# Side-chain replacements in a nanobody against a monooxygenase family protein

The site posed a problem of mixed chemistry: a binder had to cover nonpolar patches on helices and a neighbouring strand while accommodating an exposed aspartate and arginine. The target was an antibiotic biosynthesis monooxygenase family protein from Sphingomonadaceae, possibly a single domain of it.

Target sequence: MIQELNIVHVDPKGLTEFENAFAKARELLLHCPGCLGAGLLRSIEVAGKYLVRVDWAELSDHVDRYPASAIAPQVRALLAPHIKAIDPGHFQQVAP

Starting nanobody: QVQLVESGGGLVQAGGSLRLSCVVSGSISSSSVMGWYRQAPGKQRELVAAITSRGITNYVDSVKGRFTISKDNAKKTVYLQMNSLKPEDTADYFCNLYDPYYIFEEVWGQGTQVTVSS

Co-folded model of the target and the binder:
């Protein structure tokens, strides 16, 4: 299992809209082959800073299968308008 | 600045073939995904085919077995070979490039018209 963990910065004027858009994007992502879950964390310290988590069975599910899928453009259309900056990453759990 | 220029559209009879080309000017990230989308009059733009940086392809069901997406990295060009064309394939075809790690960095071409006559 691989976790996609993206720090994203969203325009503070549109936070509720972004959170609603993520809820819709999550429903789409849960239908992707290899997607095991998704969640959204809001920063306590910084308005508009979020951690986007997507759980994948394998790295290739996110970097090869998902980008070619018909779902990817739909998720982009929901989320990309809100995002000003992103620090992307993939992580593997090595300790509980 | 990254720009996409499509070519190869035109008028063709049903059953015929066309090859669309999309030339990329500017820098392309090593993780970029390229695709072809189409939009018929009064309809929403839909994905037709996509190819990842590693060469993984996907197609909408209605074109599987008829269309082939490919790329030439040296020429910075993505192709859509369209065989056994049907009147239902009539649309504006758009090239798309995006980085799956930086999803707001998406680029579209101006489009090329494909018309399939019966």

All structures and binding outcomes came from computation, and none was measured. Numbering runs sequentially along each chain, without an antibody scheme. Each round altered the current lead, the best design up to then, and only improvements were carried forward. Replaced residues are always the binder's.

## Round 1: Asn58 to Ala

Asn58, in CDR2, rested against target Ala68 and hydrogen-bonded to its backbone. With alanine there, computed binding went down. No reliable pose emerged, but the loss of a polar group beside exposed backbone was a plausible cause.

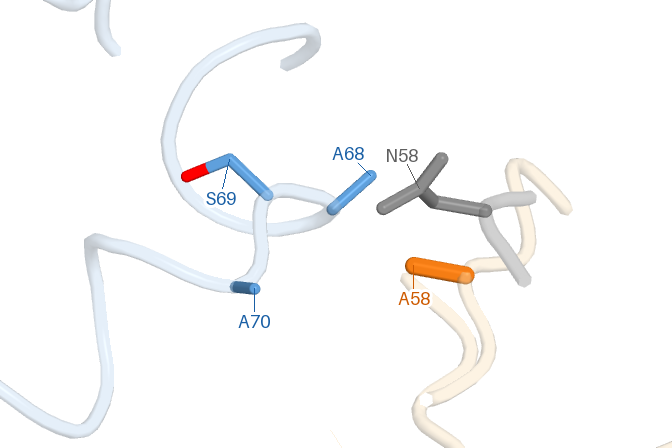
Asn58 to Ala near target Ala68, Ser69 and Ala70, with the old side chain gray, the new one orange and target residues blue. Dashes in these pictures mark polar contacts in a single prediction; the description keeps to bonds found in a majority of the models.

## Round 2: Ile56 to Thr

Ile56 of CDR2 lay against target Asp64. Threonine raised predicted affinity and entered the lead. It kept the contact and added a hydrogen bond to Asp64, as did binder Thr52, although binder Arg54 lost its salt bridge there. A hydroxyl probably suited the carboxylate better than hydrocarbon alone.

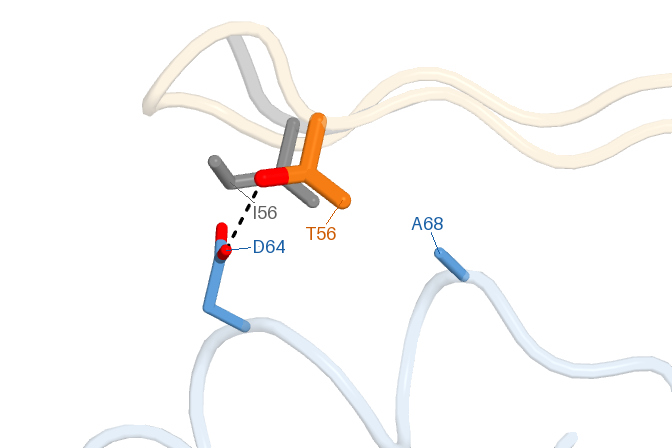
Ile56 to Thr, with target Asp64 and Ala68.

## Round 3: Asn58 to Val

Valine replaced the CDR2 asparagine bonded to the backbone of target Ala68. Predicted affinity fell steeply. The complex could not be modelled with confidence; a branched, nonpolar group may have fitted poorly beside the backbone.

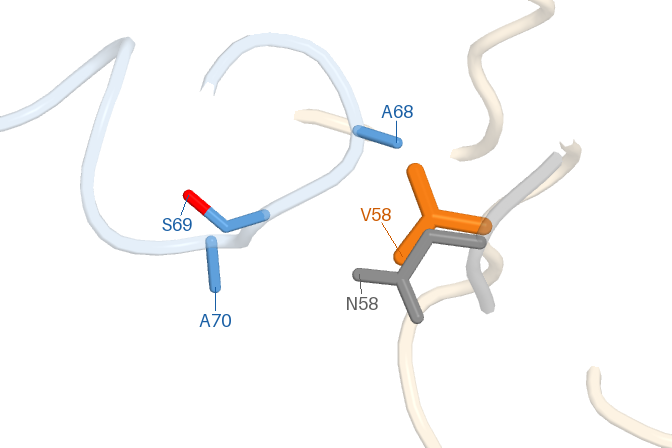
Asn58 to Val beside target Ala68, Ser69 and Ala70.

## Round 4: Pro100 to Phe

Pro100, in CDR3, touched target Pro67. The replacement was predicted to strengthen binding and was retained. Phenylalanine reached both Pro67 and Val63, probably covering more of the nonpolar helix face. Meanwhile binder Tyr101 left Val63, and binder Tyr98 lost a hydrogen bond to target Arg76.

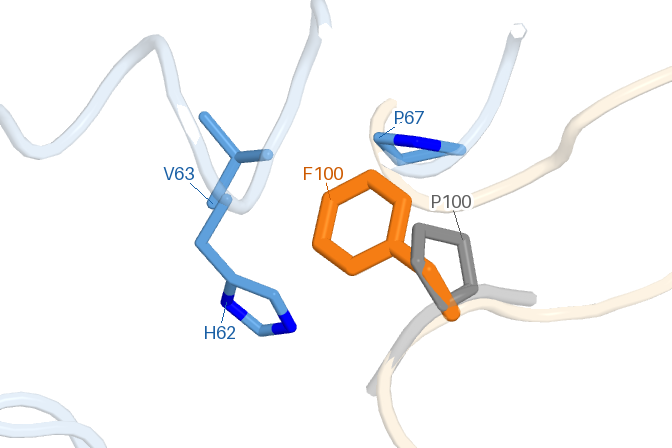
Pro100 to Phe, with target His62, Val63 and Pro67.

## Round 5: Thr56 to Ser, Tyr98 to Asp and Phe100 to Tyr

Thr56 hydrogen-bonded to target Asp64, and Phe100 covered Val63 and Pro67. Tyr98, in CDR3, touched target Pro67 and Arg76 and bonded to the Pro67 backbone. Computed binding dropped sharply. No dependable pose resulted, and the three replacements could not be judged separately.

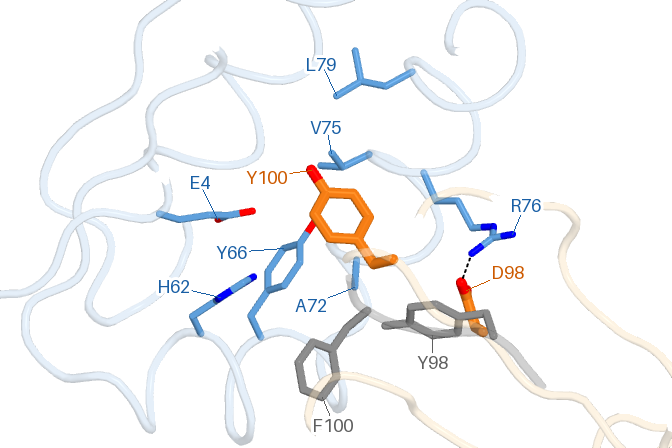
Phe100 to Tyr and Tyr98 to Asp, with target residues including His62, Tyr66, Ala72 and Arg76.

## Round 6: Asn58 to Asp

Aspartate exchanged the amide that bonded to target Ala68 for a carboxylate. The predicted effect was positive, and Asp58 joined the lead. It still touched Ala68 but made no hydrogen bond, so the contacts did not explain the gain. Taken with alanine and valine, this suggested a preference for a polar group of asparagine's shape.

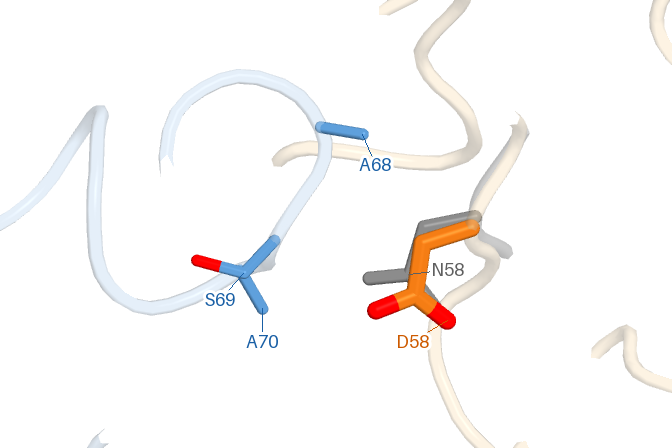
Asn58 to Asp near target Ala68, Ser69 and Ala70.

## Round 7: Phe104 to Leu

Phe104 of CDR3 spanned target Ile83, Ala85 and Ile86. Leucine was predicted to weaken binding greatly. It reached only Ala80 and Ile83, while binder Tyr98 lost its packing on target Pro67 and binder Tyr102 left target Ile86. The ring may have helped to position the surrounding loop.

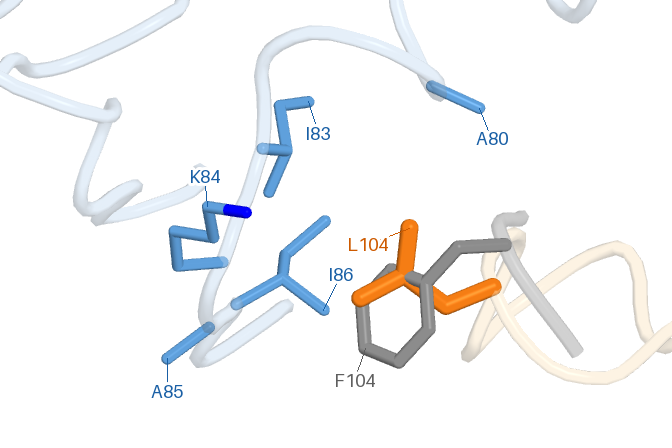
Phe104 to Leu, with target Ala80 and Ile83 through Ile86.

## Round 8: Phe104 to Ile

Isoleucine was next to replace the ring lying across target Ile83, Ala85 and Ile86. Computed binding went down. Like leucine, it touched Ala80 and Ile83, and Tyr98 no longer packed against Pro67. Tyr102 stayed on Ile86, perhaps explaining the smaller penalty.

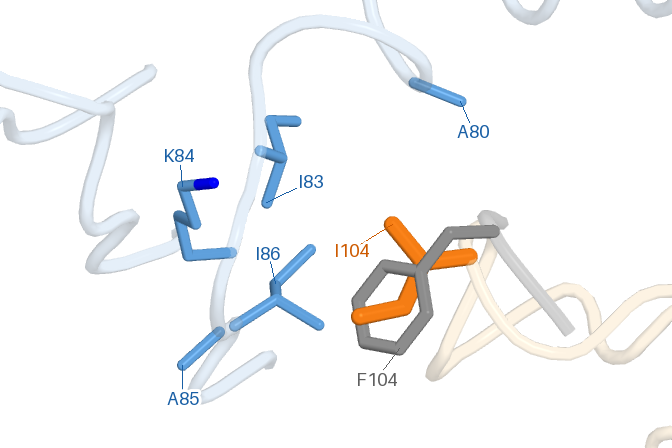
Phe104 to Ile facing target Ala80, Ile83, Ala85 and Ile86.

## Round 9: Tyr101 to Leu

Tyr101, in CDR3, lay on Pro88 and His90 of the target strand. Predicted affinity fell. Leucine retained only Pro88 and was probably too short to reach the histidine.

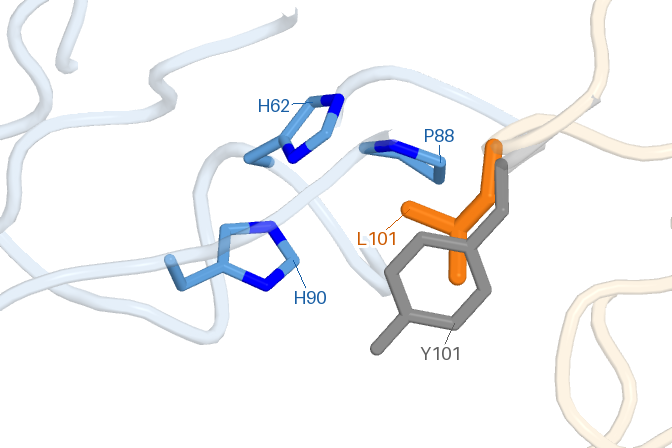
Tyr101 to Leu, with target His62, Pro88 and His90.

## Round 10: Thr56 to Leu

Thr56 both touched and hydrogen-bonded to target Asp64. The predicted effect of leucine was negative. The contact survived without the hydrogen bond, and binder Thr52 left target Ala68, although the Arg54 salt bridge returned. As with isoleucine, pure hydrocarbon seemed a poorer neighbour for the carboxylate.

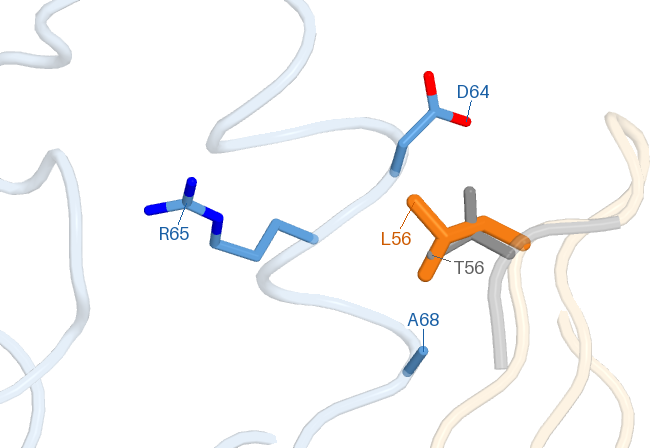
Thr56 to Leu beside target Asp64, Arg65 and Ala68.

## Round 11: Tyr102 to Asp

Tyr102 of CDR3 covered target Ile86 and Pro88. Computed binding went down markedly. Aspartate made no lasting contact, binder Tyr37 lost its hydrogen bond to target Arg76, and Tyr98 and Phe104 lost packing on Pro67 and Ile86, respectively. A short, charged group was probably ill suited to this nonpolar patch.

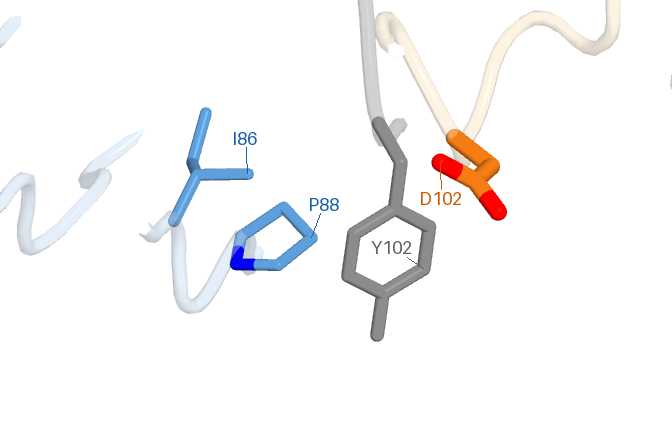
Tyr102 to Asp, with target Ile86 and Pro88.

## Round 12: Phe104 to Ser

Serine removed the ring that contacted target Ile83, Ala85 and Ile86. This was predicted to weaken binding. Ser104 hydrogen-bonded to the Ala80 backbone, binder Tyr101 bonded to target His90, and binder Ile103 reached target Ile83. These gains apparently fell short of repaying the lost ring contacts.

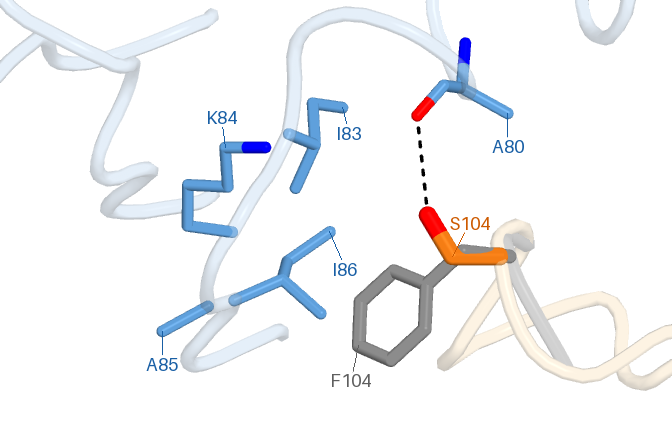
Phe104 to Ser near target Ala80 and Ile83 through Ile86.

## Round 13: Tyr98 to Trp, Tyr101 to Met and Phe104 to Thr

In CDR3, Tyr98 engaged target Pro67 and Arg76, Tyr101 touched Pro88 and His90, and Phe104 spanned Ile83, Ala85 and Ile86. Predicted affinity rose, and all three replacements were carried forward.

Trp98 lay on Ala72 and Arg76, Met101 kept both strand contacts, and Thr104 touched Ile83. Binder Thr52, Ile103 and Glu106 gained packing on target Pro67, Ile83 and Arg76, respectively, while framework Tyr37 let go of Pro73 and Arg76. No single replacement could be credited, but Phe104 was evidently dispensable in this combination.

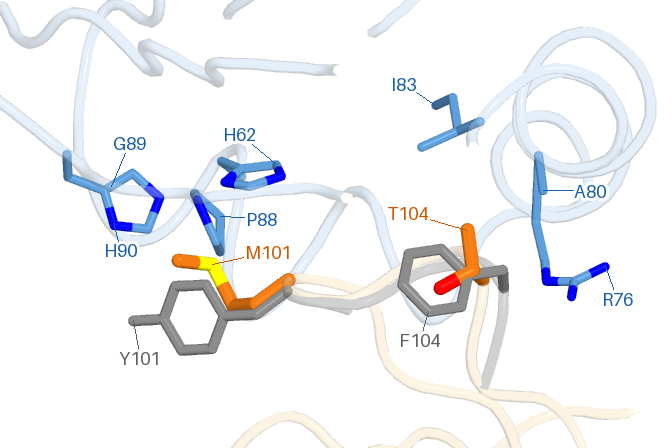
Phe104 to Thr and Tyr101 to Met, with target residues including Ile83, Pro88 and His90.

## Round 14: Tyr102 to Phe

Tyr102 now touched only target Pro88. Computed binding was essentially unchanged, and the lead kept tyrosine. Phenylalanine made the same contact, suggesting that the hydroxyl contributed little.

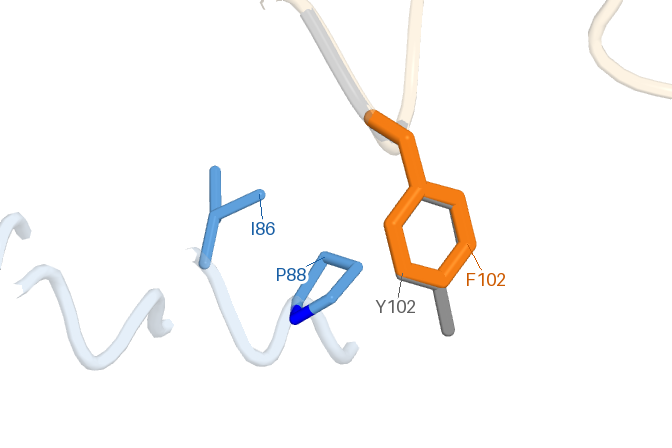
Tyr102 to Phe beside target Ile86 and Pro88.

## Round 15: Thr52 to Tyr, Thr56 to Ser and Ile103 to Pro

Both CDR2 threonines hydrogen-bonded to target Asp64, and Thr52 also touched Pro67 and Ala68. Ile103, in CDR3, lay on target Ala80 and Ile83, its backbone bonded to Arg76. The predicted effect was strongly negative, and no trustworthy pose was found. Crowding by tyrosine or loop strain from proline was conceivable, but neither was tested alone.

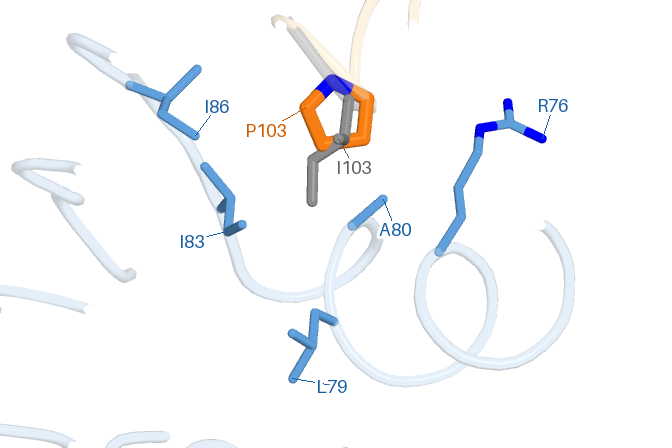
Ile103 to Pro, with target Arg76, Leu79, Ala80, Ile83 and Ile86.

## Round 16: Ile103 to Asp

Aspartate replaced the isoleucine that covered target Ala80 and Ile83 and bonded through its backbone to Arg76. Predicted affinity fell. Asp103 touched only Arg76, without a salt bridge, and binder Thr104 left Ile83. Nonpolar contact had probably been surrendered for little return.

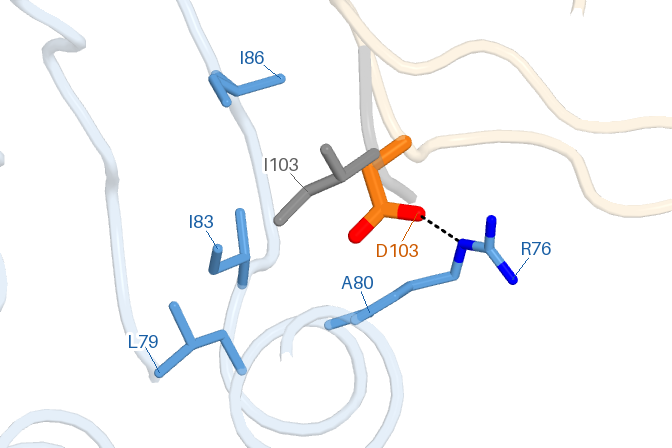
Ile103 to Asp near target Arg76, Ala80 and Ile83.

## Round 17: Ile103 to Leu

Leucine shifted the branch point of the same residue, which contacted target Arg76, Ala80 and Ile83. Computed binding went up, giving a new lead. Leu103 moved onto Ile86, which binder Tyr102 also regained, and Trp98 reached target Pro73. The Arg54 salt bridge replaced both threonine hydrogen bonds to Asp64, and Thr104 left Ile83. Better coverage of Ile86 may have contributed, though much changed at once.

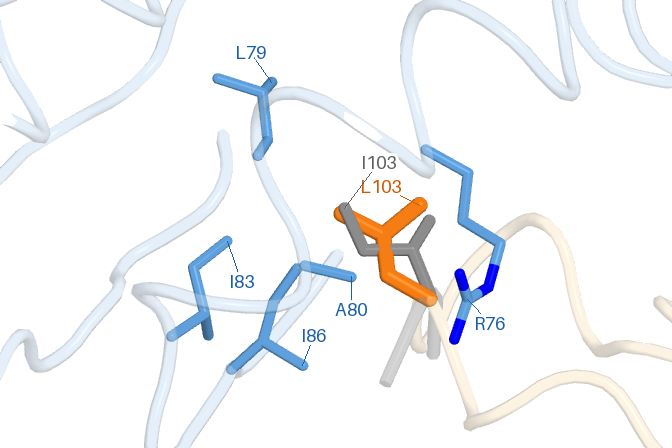
Ile103 to Leu, with target Arg76, Ala80, Ile83 and Ile86.

## Round 18: Phe100 to Leu, Leu103 to Met and Thr104 to Glu

Phe100 covered target His62, Val63 and Pro67, Leu103 touched Ile86, and the Thr104 backbone bonded to Arg76. Together, the replacements were predicted to weaken binding. Leu100 kept the helix contacts and added Tyr66, Met103 shifted to Ala80 and Ile83, and Glu104 only grazed the target. The Arg54 salt bridge and the Trp98 contact with Pro73 disappeared. The cause could not be assigned from this round alone.

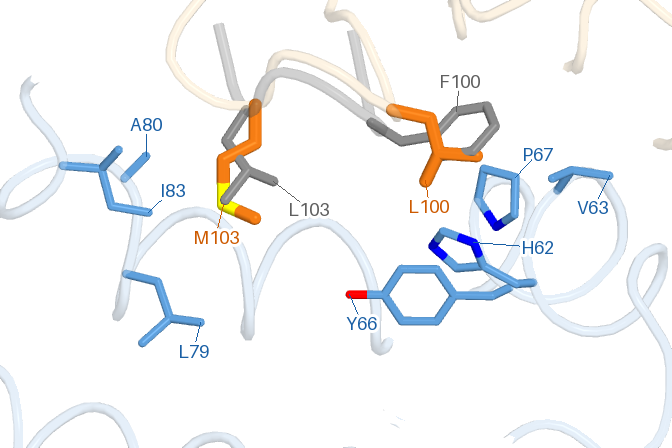
Phe100 to Leu and Leu103 to Met, with target residues including Val63, Tyr66, Pro67, Ala80 and Ile83.

## Round 19: Phe100 to Leu

Here only the ring on target His62, Val63 and Pro67 was replaced. Predicted affinity fell sharply. Leucine again added Tyr66, and the threonine bonds to Asp64 returned, but the Arg54 salt bridge was lost, Trp98 traded Pro73 for Pro67, and Leu103 left Ile86. The ring may have held the wider interface in register. The milder loss in round 18 suggested that the other two replacements had partly compensated.

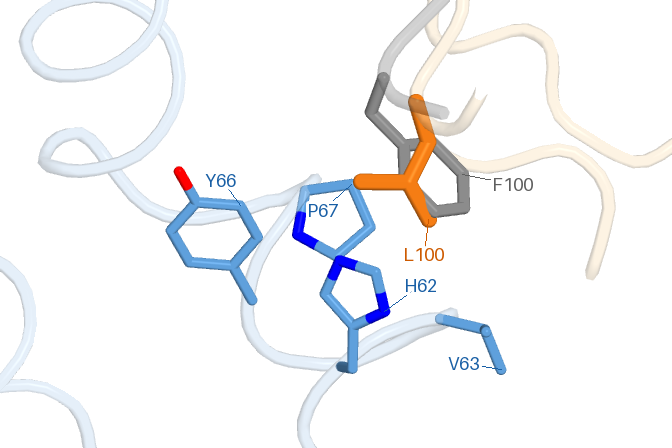
Phe100 to Leu against target His62, Val63, Tyr66 and Pro67.

## The resulting design

The lead from round 17 was the best overall, with a confidently modelled interface and far stronger predicted binding than the start. It carried Thr56, Asp58, Trp98, Phe100, Met101, Leu103 and Thr104.

Final nanobody: QVQLVESGGGLVQAGGSLRLSCVVSGSISSSSVMGWYRQAPGKQRELVAAITSRGTTDYVDSVKGRFTISKDNAKKTVYLQMNSLKPEDTADYFCNLWDFMYLTEEVWGQGTQVTVSS

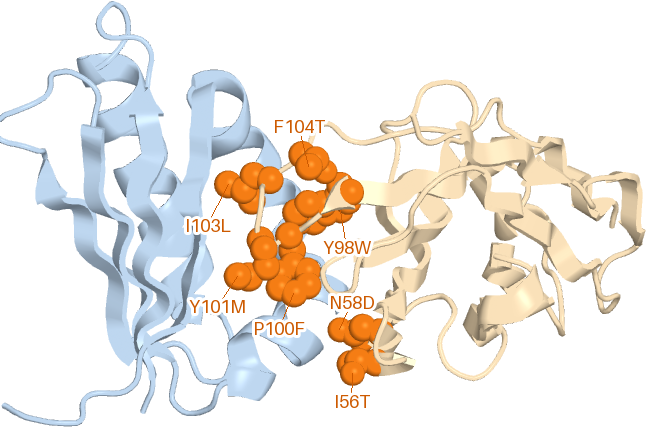
The final complex, with the target pale blue, the binder pale orange and side chains that differ from the start as orange spheres.

## What the predictions favored

CDR3 carried most of the interface. The predictions favored phenylalanine at binder position 100 over target His62, Val63 and Pro67, either tyrosine or phenylalanine at 102 against Pro88, and leucine at 103 on Ile86. Trp98 beside Arg76, Met101 spanning Pro88 and His90, and Thr104 were supported only as a set. Binder Glu106 paired with target Arg76 in both the starting and final designs.

In CDR2, the predictions favored polar side chains: threonine at 56 beside target Asp64, which also paired with binder Arg54, and aspartate at 58 beside Ala68. They disfavored purely nonpolar groups at those two positions, aspartate at 102 or 103, leucine at 100 or 101, and exchanging Phe104 alone for leucine, isoleucine or serine.